The target is the cytochrome bc1 complex Rieske iron-sulfur subunit from Nocardia.

Target sequence: MSYDPITTTSLTRRAALAGACTLCAVAVTGCATGQASQSDGQPVRVPRAGIDVGGAAVFPEHRILVTQPNDGVYRAFSAVCTHQGCAVTDVDGDVVKCPCHGSKFRLTDGSVAKGPAQRPLPERTATIDGNTLIVS

Starting nanobody, numbered sequentially along the chain: QVQLQESGGGSVQAGGSLRLSCVASGSTFSGLWMDWYRQAPGKQRELVAGITNGDITYYGDFVKGRFTISRDNAKNTVYLQMDSLKPEDTAVYYCAAIEFIDGWDEREYWGHGTQVTVSS

Here is the predicted structure of the unmutated complex.
Amino acid sequence: MSYDPITTTSLTRRAALAGACTLCAVAVTGCATGQASQSDGQPVRVPRAGIDVGGAAVFPEHRILVTQPNDGVYRAFSAVCTHQGCAVTDVDGDVVKCPCHGSKFRLTDGSVAKGPAQRPLPERTATIDGNTLIVS
Amino acid sequence: QVQLQESGGGSVQAGGSLRLSCVASGSTFSGLWMDWYRQAPGKQRELVAGITNGDITYYGDFVKGRFTISRDNAKNTVYLQMDSLKPEDTAVYYCAAIEFIDGWDEREYWGHGTQVTVSS
């Protein structure tokens, strides 16, 4: 199996050798490492029942915080703490708390009540659909 | 792709004022969060101020009411009004934009920075 003539070296052929294998490897890696955090951009549906007025619920599988600041008024926020990415988990009065470093966020608008976080929780659109909220 | 261009930096005496501007292009500006950061020589970059796409403002603790962030969505521009400047405010000031993708991911974009120098 001899051998490529000098011309084939070459200089124009390098791209042809790698294409197909690279695509397969990327696809396999993506499937093998599929994290719960990967989303297809579709709206998320969460139950609205059981969220008290002035209260909140955290939906960890969706990384969403839902609040009911006034009766029948729902808001949705990212449940990812803006300090270092820990999940907020503990609703206490009018705030939700991040367990990692003690940041607190207001249930009314997601603003920082106590650092070390400096930025608000990002808000998502929440639309009532019967017994669920559509969060997008 | 968002591109950011800062302007309005310069030299000022302590107690003076400057107004920084940052013009954004390449995406829907009204959906972006816009931040100002600063970095002095030998120090870490730190948040100065920010404004959400819903006009909620936030400030670094050192600001203590001296700076005001605002946005003009019609001009794709964010402003930082800096009053009562101190020599310790001397730094390169960077505009940053945060684009939220499908609610669980964010992309950050950064300007090139503008120098602010406050002499005593």
């Amino acid at each position: 199996m001899s051998y490529d003539p000098i011309t084939t070296t070459s200089l124009t052929r390098r791209a042809a050798l790698a294409g197909a294998c690279t695509l397969c490897a990327v696809a396999v890696t993506g499937c093998a490492t599929g994290q719960a955090s990967q989303s297809d951009g579709q709206p998320v549906r969460v139950p609205r029942a059981g969220i008290d007025v002035g209260g909140a619920a955290v939906f960890p599988e969706h990384r969403i915080l839902v609040t009911q600041p006034n009766d029948g008024v729902y808001r949705a926020f990212s449940a990812v703490c803006t300090h270092q990415g820990c999940a907020v988990t503990d609703v206490d009065g009018d705030v939700v708390k991040c367990p990692c470093h003690g940041s607190k966020f207001r249930l009314t608008d997601g603003s920082v009540a106590k650092g070390p976080a400096q930025r608000p929780l990002p808000e998502r659109t929440a639309t009532i659909d019967g017994n669920t909220l559509i969060v997008s | 792709q968002v591109q950011l261009q800062e302007s309005g930096g310069g030299s000022v005496q302590a107690g003076g004022s400057l107004r920084l501007s940052c013009v954004a292009s390449g995406s829907t500006f009204s959906g972006l969060w816009m931040d100002w950061y600063r970095q002095a020589p030998g120090k870490q970059r730190e948040l100065v101020a920010g404004i959400t796409n819903g006009d909620i403002t936030y400030y670094g603790d050192f600001v203590k009411g001296r700076f005001t962030i605002s946005r003009d969505n019609a001009k794709n521009t964010v402003y930082l009004q800096m009053d009562s400047l101190k020599p310790e405010d001397t730094a390169v000031y960077y505009c940053a934009a945060i684009e939220f993708i499908d609610g669980w991911d964010e992309r950050e974009y950064w300007g090139h920075g503008t120098q602010v120098t406050v002499s005593s």

Every structure and binding outcome described here was computed by a prediction model, and none was measured.

Round 1 changed the binder's Trp33 to Ile in CDR1, and the variant was predicted to bind far more weakly than the starting reference. The tryptophan had lain against the target's Arg119, Pro120, Leu121 and Pro122, whereas isoleucine reached only Pro122. The binder shifted and found contacts elsewhere, but these apparently could not replace a broad aromatic face spanning that loop.

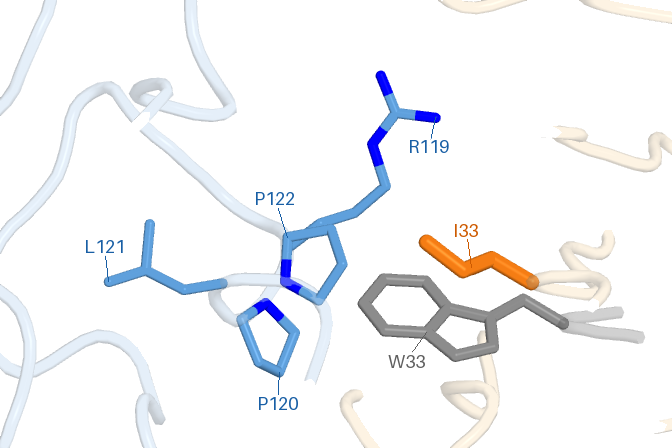
Trp33 to Ile beside target Arg119 to Pro122, with the old side chain gray, the new one orange and target residues blue. Here and below, any dashes link polar atoms that lie close in one sampled model; the discussion ignores those that don't recur across predictions.

In round 2, Ile101 to Leu in CDR3 left predicted binding about the same. Neither side chain held a steady contact with the target. The pose moved, with the binder's Trp104 exchanging target Gln38 for Ile64 and Val135, but the starting design remained the reference.

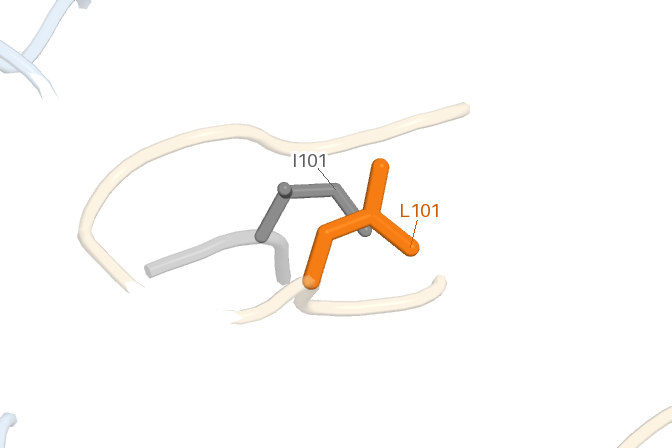
Ile101 to Leu, with the old binder laid onto the new pose and no target residue near enough to draw.

Round 3 combined Ile98 to Thr, Arg107 to Tyr and Tyr109 to Trp, all in CDR3, and outperformed the reference in silico. Where isoleucine had only grazed the target's Arg119, threonine formed a hydrogen bond to it. Tyr107 brushed target Leu11 and Thr12, and Trp109 made no lasting contact. The new hydrogen bond was a plausible source of the gain, though no mutation was tested alone. All three were carried forward.

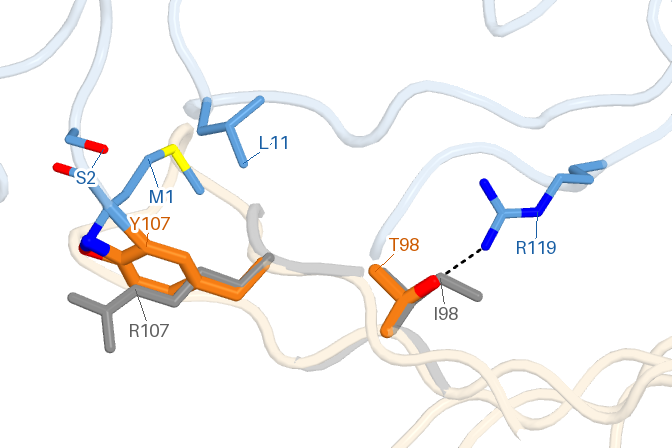
Arg107 to Tyr and Ile98 to Thr near target Leu11 and Arg119, with the old binder laid onto the new pose.

Asp35 to Tyr, in round 4, made the nanobody far less likely to bind, by the model. This CDR1 aspartate had formed a salt bridge with the target's Arg119, and with tyrosine the model could not place the binder reliably. Both the loss of negative charge and the added bulk may have contributed.

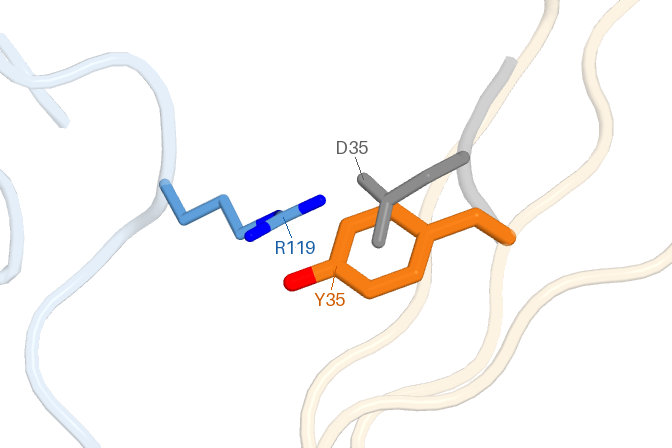
Asp35 to Tyr beside target Arg119.

With Ile56 to Leu in CDR2, round 5 gave a design expected to be a stronger binder. Isoleucine had rested against the target's Asp109, and leucine extended that contact to Ser111 and Pro120, while the binder's Thr52 let go of Pro120. The two side chains are equal in size, so moving the branch farther from the backbone probably improved the fit. This design became the reference.

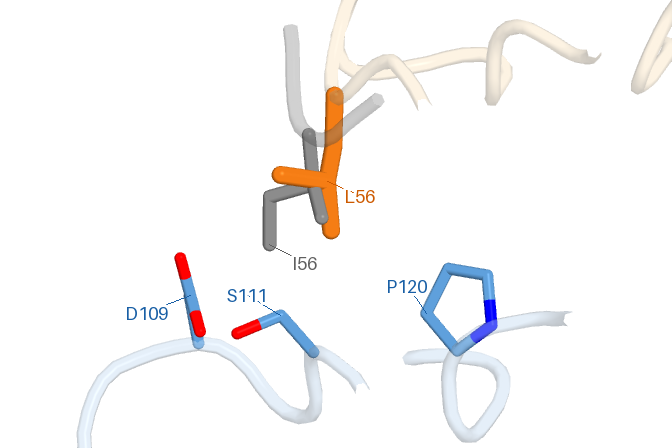
Ile56 to Leu beside target Asp109, Ser111 and Pro120.

Round 6 tried Tyr58 to Arg in CDR2, which underperformed the reference in silico by a wide margin. The tyrosine ring had packed against the target's Arg119 and Pro120, and the variant had no trustworthy pose. Removing a flat packing surface and bringing a positive charge near Arg119 were both likely liabilities.

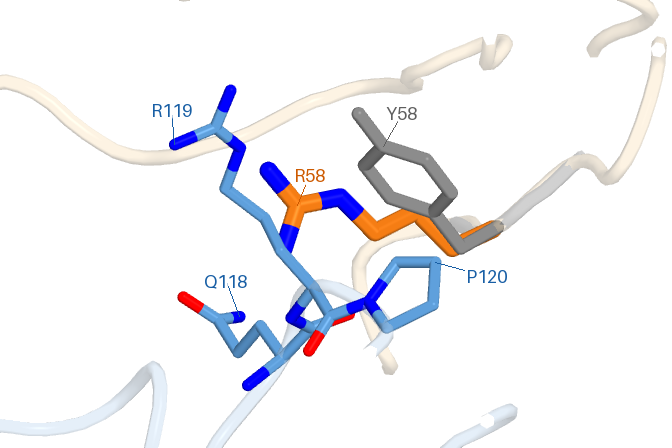
Tyr58 to Arg near target Gln118, Arg119 and Pro120, with the variant laid onto the earlier design's pose.

Round 7 made Trp33 to Phe, Leu56 to Ile and Tyr107 to Pro together, and a much weaker binder was predicted. In a different pose, Phe33 met only the target's Pro122, Ile56 lacked the contact with target Ser111, and Pro107 gave up target Leu11. The shrunken footprint at position 33 echoed round 1 and suggested that a single ring was too small, although the other mutations clouded that inference.

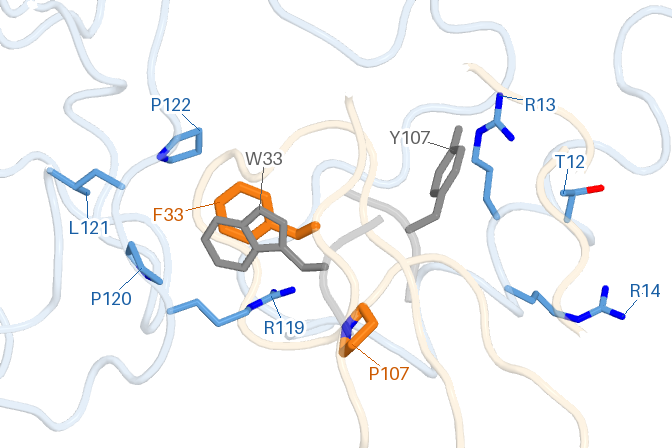
Trp33 to Phe and Tyr107 to Pro, with target Thr12 to Arg14 and Arg119 to Pro122.

Asp105 to Pro in CDR3, the mutation of round 8, was predicted to bind more tightly. The aspartate had only skimmed the target's Thr12 and Arg13, proline made no steady contact, and the binder's Trp104 left target Arg63. These contacts did not explain the gain; proline may have restricted the loop to a useful shape. The mutation joined the reference.

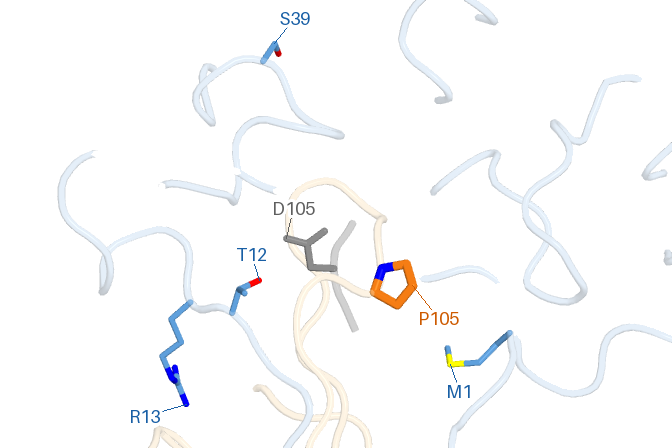
Asp105 to Pro near target Thr12, Arg13 and Ser39.

Round 9 brought Ser27 to Asp in CDR1 with Thr98 to Gly and Asp102 to Arg in CDR3, and the result was far less likely to bind, by the model. Position 27 stayed clear of the target, while glycine forfeited the hydrogen bond to target Arg119. In the reference, Asp102 held target Arg124 through a salt bridge and a backbone hydrogen bond; arginine instead met target Ser39 and Asp40. Either loss could have mattered, and a hydrogen bond from the binder's Tyr37 to Arg119 did not compensate.

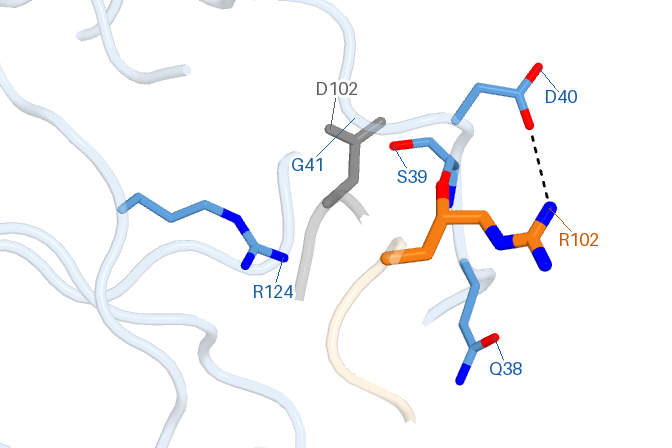
Asp102 to Arg, with target Gln38 to Gly41 and Arg124.

In round 10, Asp102 to Ser, Gly103 to Gln and Trp109 to Thr yielded what was expected to be a weaker binder. Ser102 lost the hold on target Arg124, and Gln103 lost the backbone hydrogen bond that glycine had made to target Ser78. Both were left with only glancing contacts. Binder position 109 touched nothing steadily before or after, so the adjacent pair was the likelier cause.

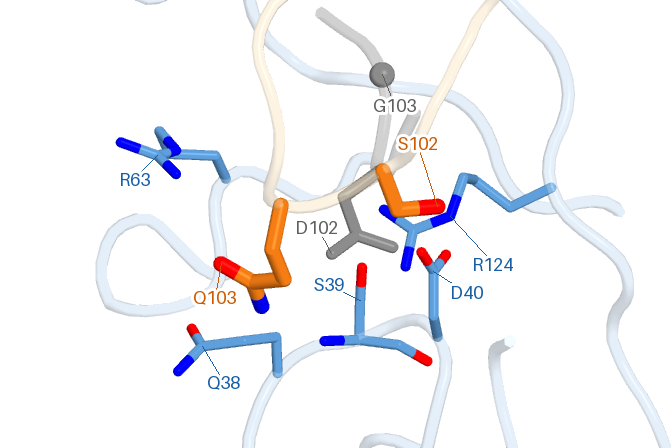
Gly103 to Gln and Asp102 to Ser near target Asp40, Arg63 and Arg124, with the old binder laid onto the new pose.

Leu56 to Trp, in round 11, was predicted to weaken binding greatly. Leucine had been resting on the target's Ser111 and Pro120, and tryptophan kept both and added Asp109. However, the pose shifted and the binder's Trp33 lost target Leu121. The larger ring may have won its own contact at the expense of the fit nearby.

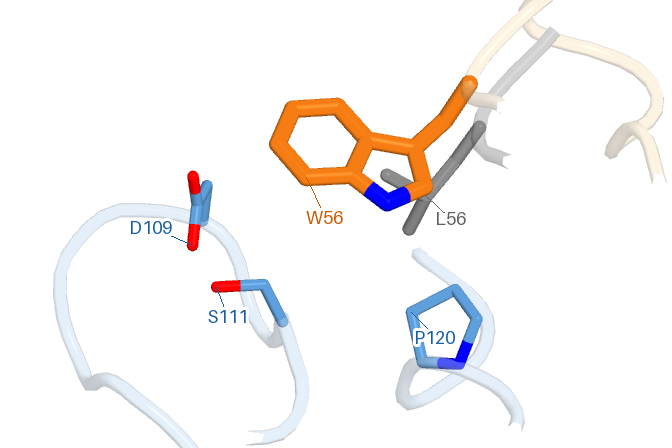
Leu56 to Trp beside target Asp109, Ser111 and Pro120.

Round 12, Tyr107 to Asp, performed about as well as the reference in silico and was not carried forward. Tyrosine had packed against the target's Leu11 and Arg14, whereas aspartate found no steady partner. That packing therefore seemed dispensable.

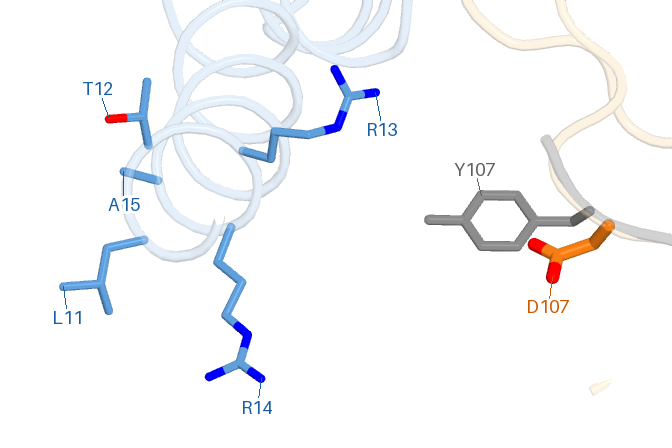
Tyr107 to Asp near target Leu11 to Ala15.

Round 13 joined Tyr58 to Asn, Tyr107 to Met and Glu108 to Asp, and the variant was expected to be a far weaker binder. Asn58 traded packing on target Arg119 and Pro120 for a hydrogen bond to the backbone of target Gln118. Met107 left the target, and position 108 had no steady contact in either form. Given rounds 6 and 12, the missing ring at position 58 was the leading suspect.

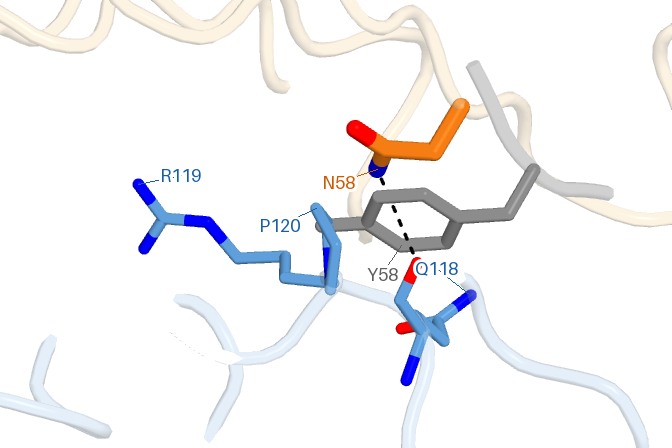
Tyr58 to Asn beside target Gln118, Arg119 and Pro120.

Leu56 to Lys, Gly103 to Phe and Tyr107 to Arg made up round 14, which heavily underperformed in silico. Lys56 retained only target Pro120, and Arg107 had no lasting contact. Phe103 lay against target Pro122, Arg124 and Ser136 but lacked the hydrogen bond to Ser78. The binder's Asp102 also lost its salt bridge, and Trp33 lost target Leu121. Crowding by the phenylalanine was plausible, but its share could not be separated.

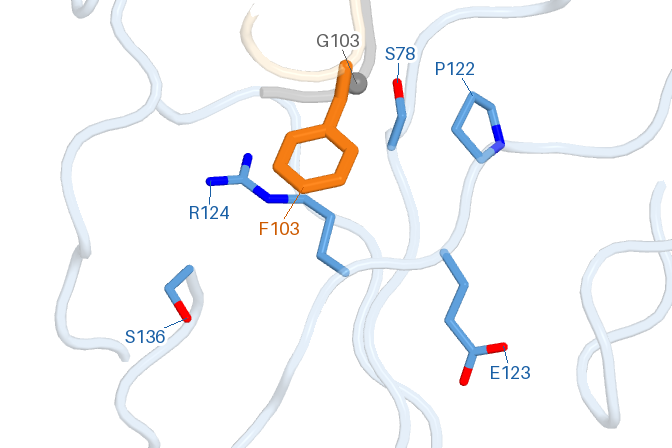
Gly103 to Phe among target Ser78, Pro122, Arg124 and Ser136.

In round 15, Asp35 to Thr, Glu106 to Asp and Tyr107 to Arg together were predicted to bind more weakly. None of the new side chains engaged the target steadily. The salt bridge to target Arg119 disappeared, as did the hydrogen bonds from the binder's Thr98 and Gly103. Since Glu106 had been marginal and the Tyr107 packing looked dispensable, the lost charge at position 35 was the most likely explanation.

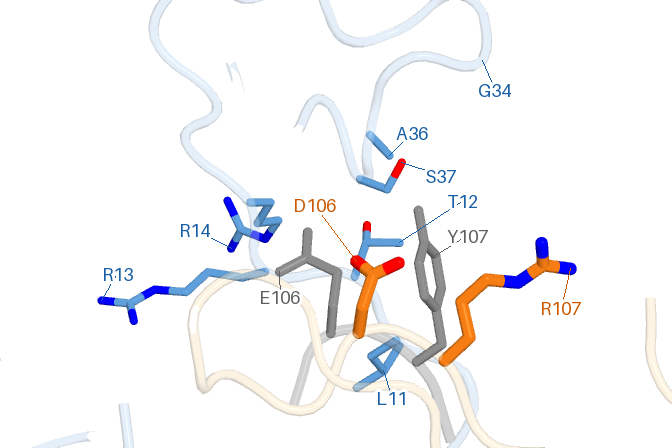
Glu106 to Asp and Tyr107 to Arg near target Leu11 to Arg14.

Round 16 changed Leu56 to Arg, leaving the design less likely to bind, by the model. Arginine abandoned target Ser111 and Pro120 for Asp109, hydrogen bonding to its backbone, and came close to the like charge of target Arg75. The binder's Trp33 again lost target Leu121. Repulsion and poorer packing probably outweighed the new bond.

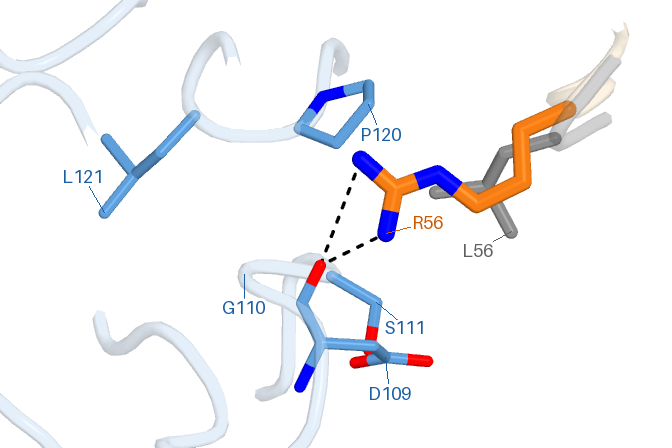
Leu56 to Arg near target Asp109, Ser111 and Pro120.

Gly103 to Leu, in round 17, underperformed the reference in silico. Leucine packed against the target's Ser78, Pro122 and Arg124, but the backbone hydrogen bond to Ser78 was gone, as it had been with glutamine and phenylalanine. Having no side chain probably let glycine bring the loop close enough to form it.

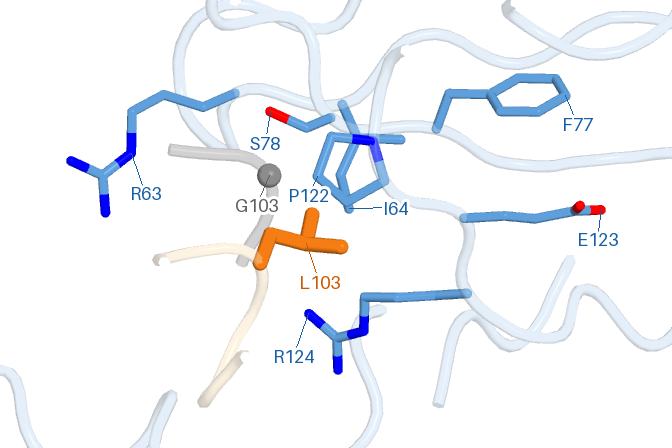
Gly103 to Leu among target Ser78, Pro122 and Arg124.

The best design overall was the reference from round 8, carrying Ile56 to Leu, Ile98 to Thr, Asp105 to Pro, Arg107 to Tyr and Tyr109 to Trp. Its interface was modelled with confidence, and it was predicted to bind far more tightly than the starting nanobody.

Final sequence: QVQLQESGGGSVQAGGSLRLSCVASGSTFSGLWMDWYRQAPGKQRELVAGITNGDLTYYGDFVKGRFTISRDNAKNTVYLQMDSLKPEDTAVYYCAATEFIDGWPEYEWWGHGTQVTVSS

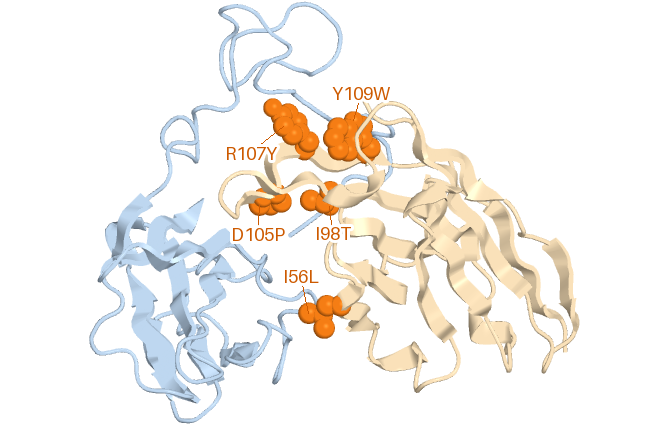
The whole final complex, with the target pale blue, the binder pale orange and side chains that differ from the start as orange spheres.

The predictions favored a binder centred on the target's loop from Gln118 to Arg124. Target Arg119 was best served by a negative charge at binder position 35, with a small hydrogen-bonding residue, Thr98, as likely support. The stretch from Arg119 to Pro122 called for aromatic surfaces, above all the binder's Trp33 and Tyr58. The binder's Phe100 on Pro122 and Leu47 on Gln118 completed the cover but were never varied. Against target Ser111 and Pro120, a medium aliphatic side chain at position 56 fared best, leucine ahead of isoleucine.

In CDR3, the model favored glycine at position 103 for a backbone bond to target Ser78, and proline at 105, perhaps for loop shape. Asp102 paired with target Arg124 and appeared worth keeping, though it was only ever changed alongside other residues. Binder positions 101 and 107 each tolerated a lone substitution. The predictions argued against smaller side chains at 33, loss of the acid at 35 or the ring at 58, a large ring or positive charge at 56, and bulk at 103, even where the new side chain touched more of the target.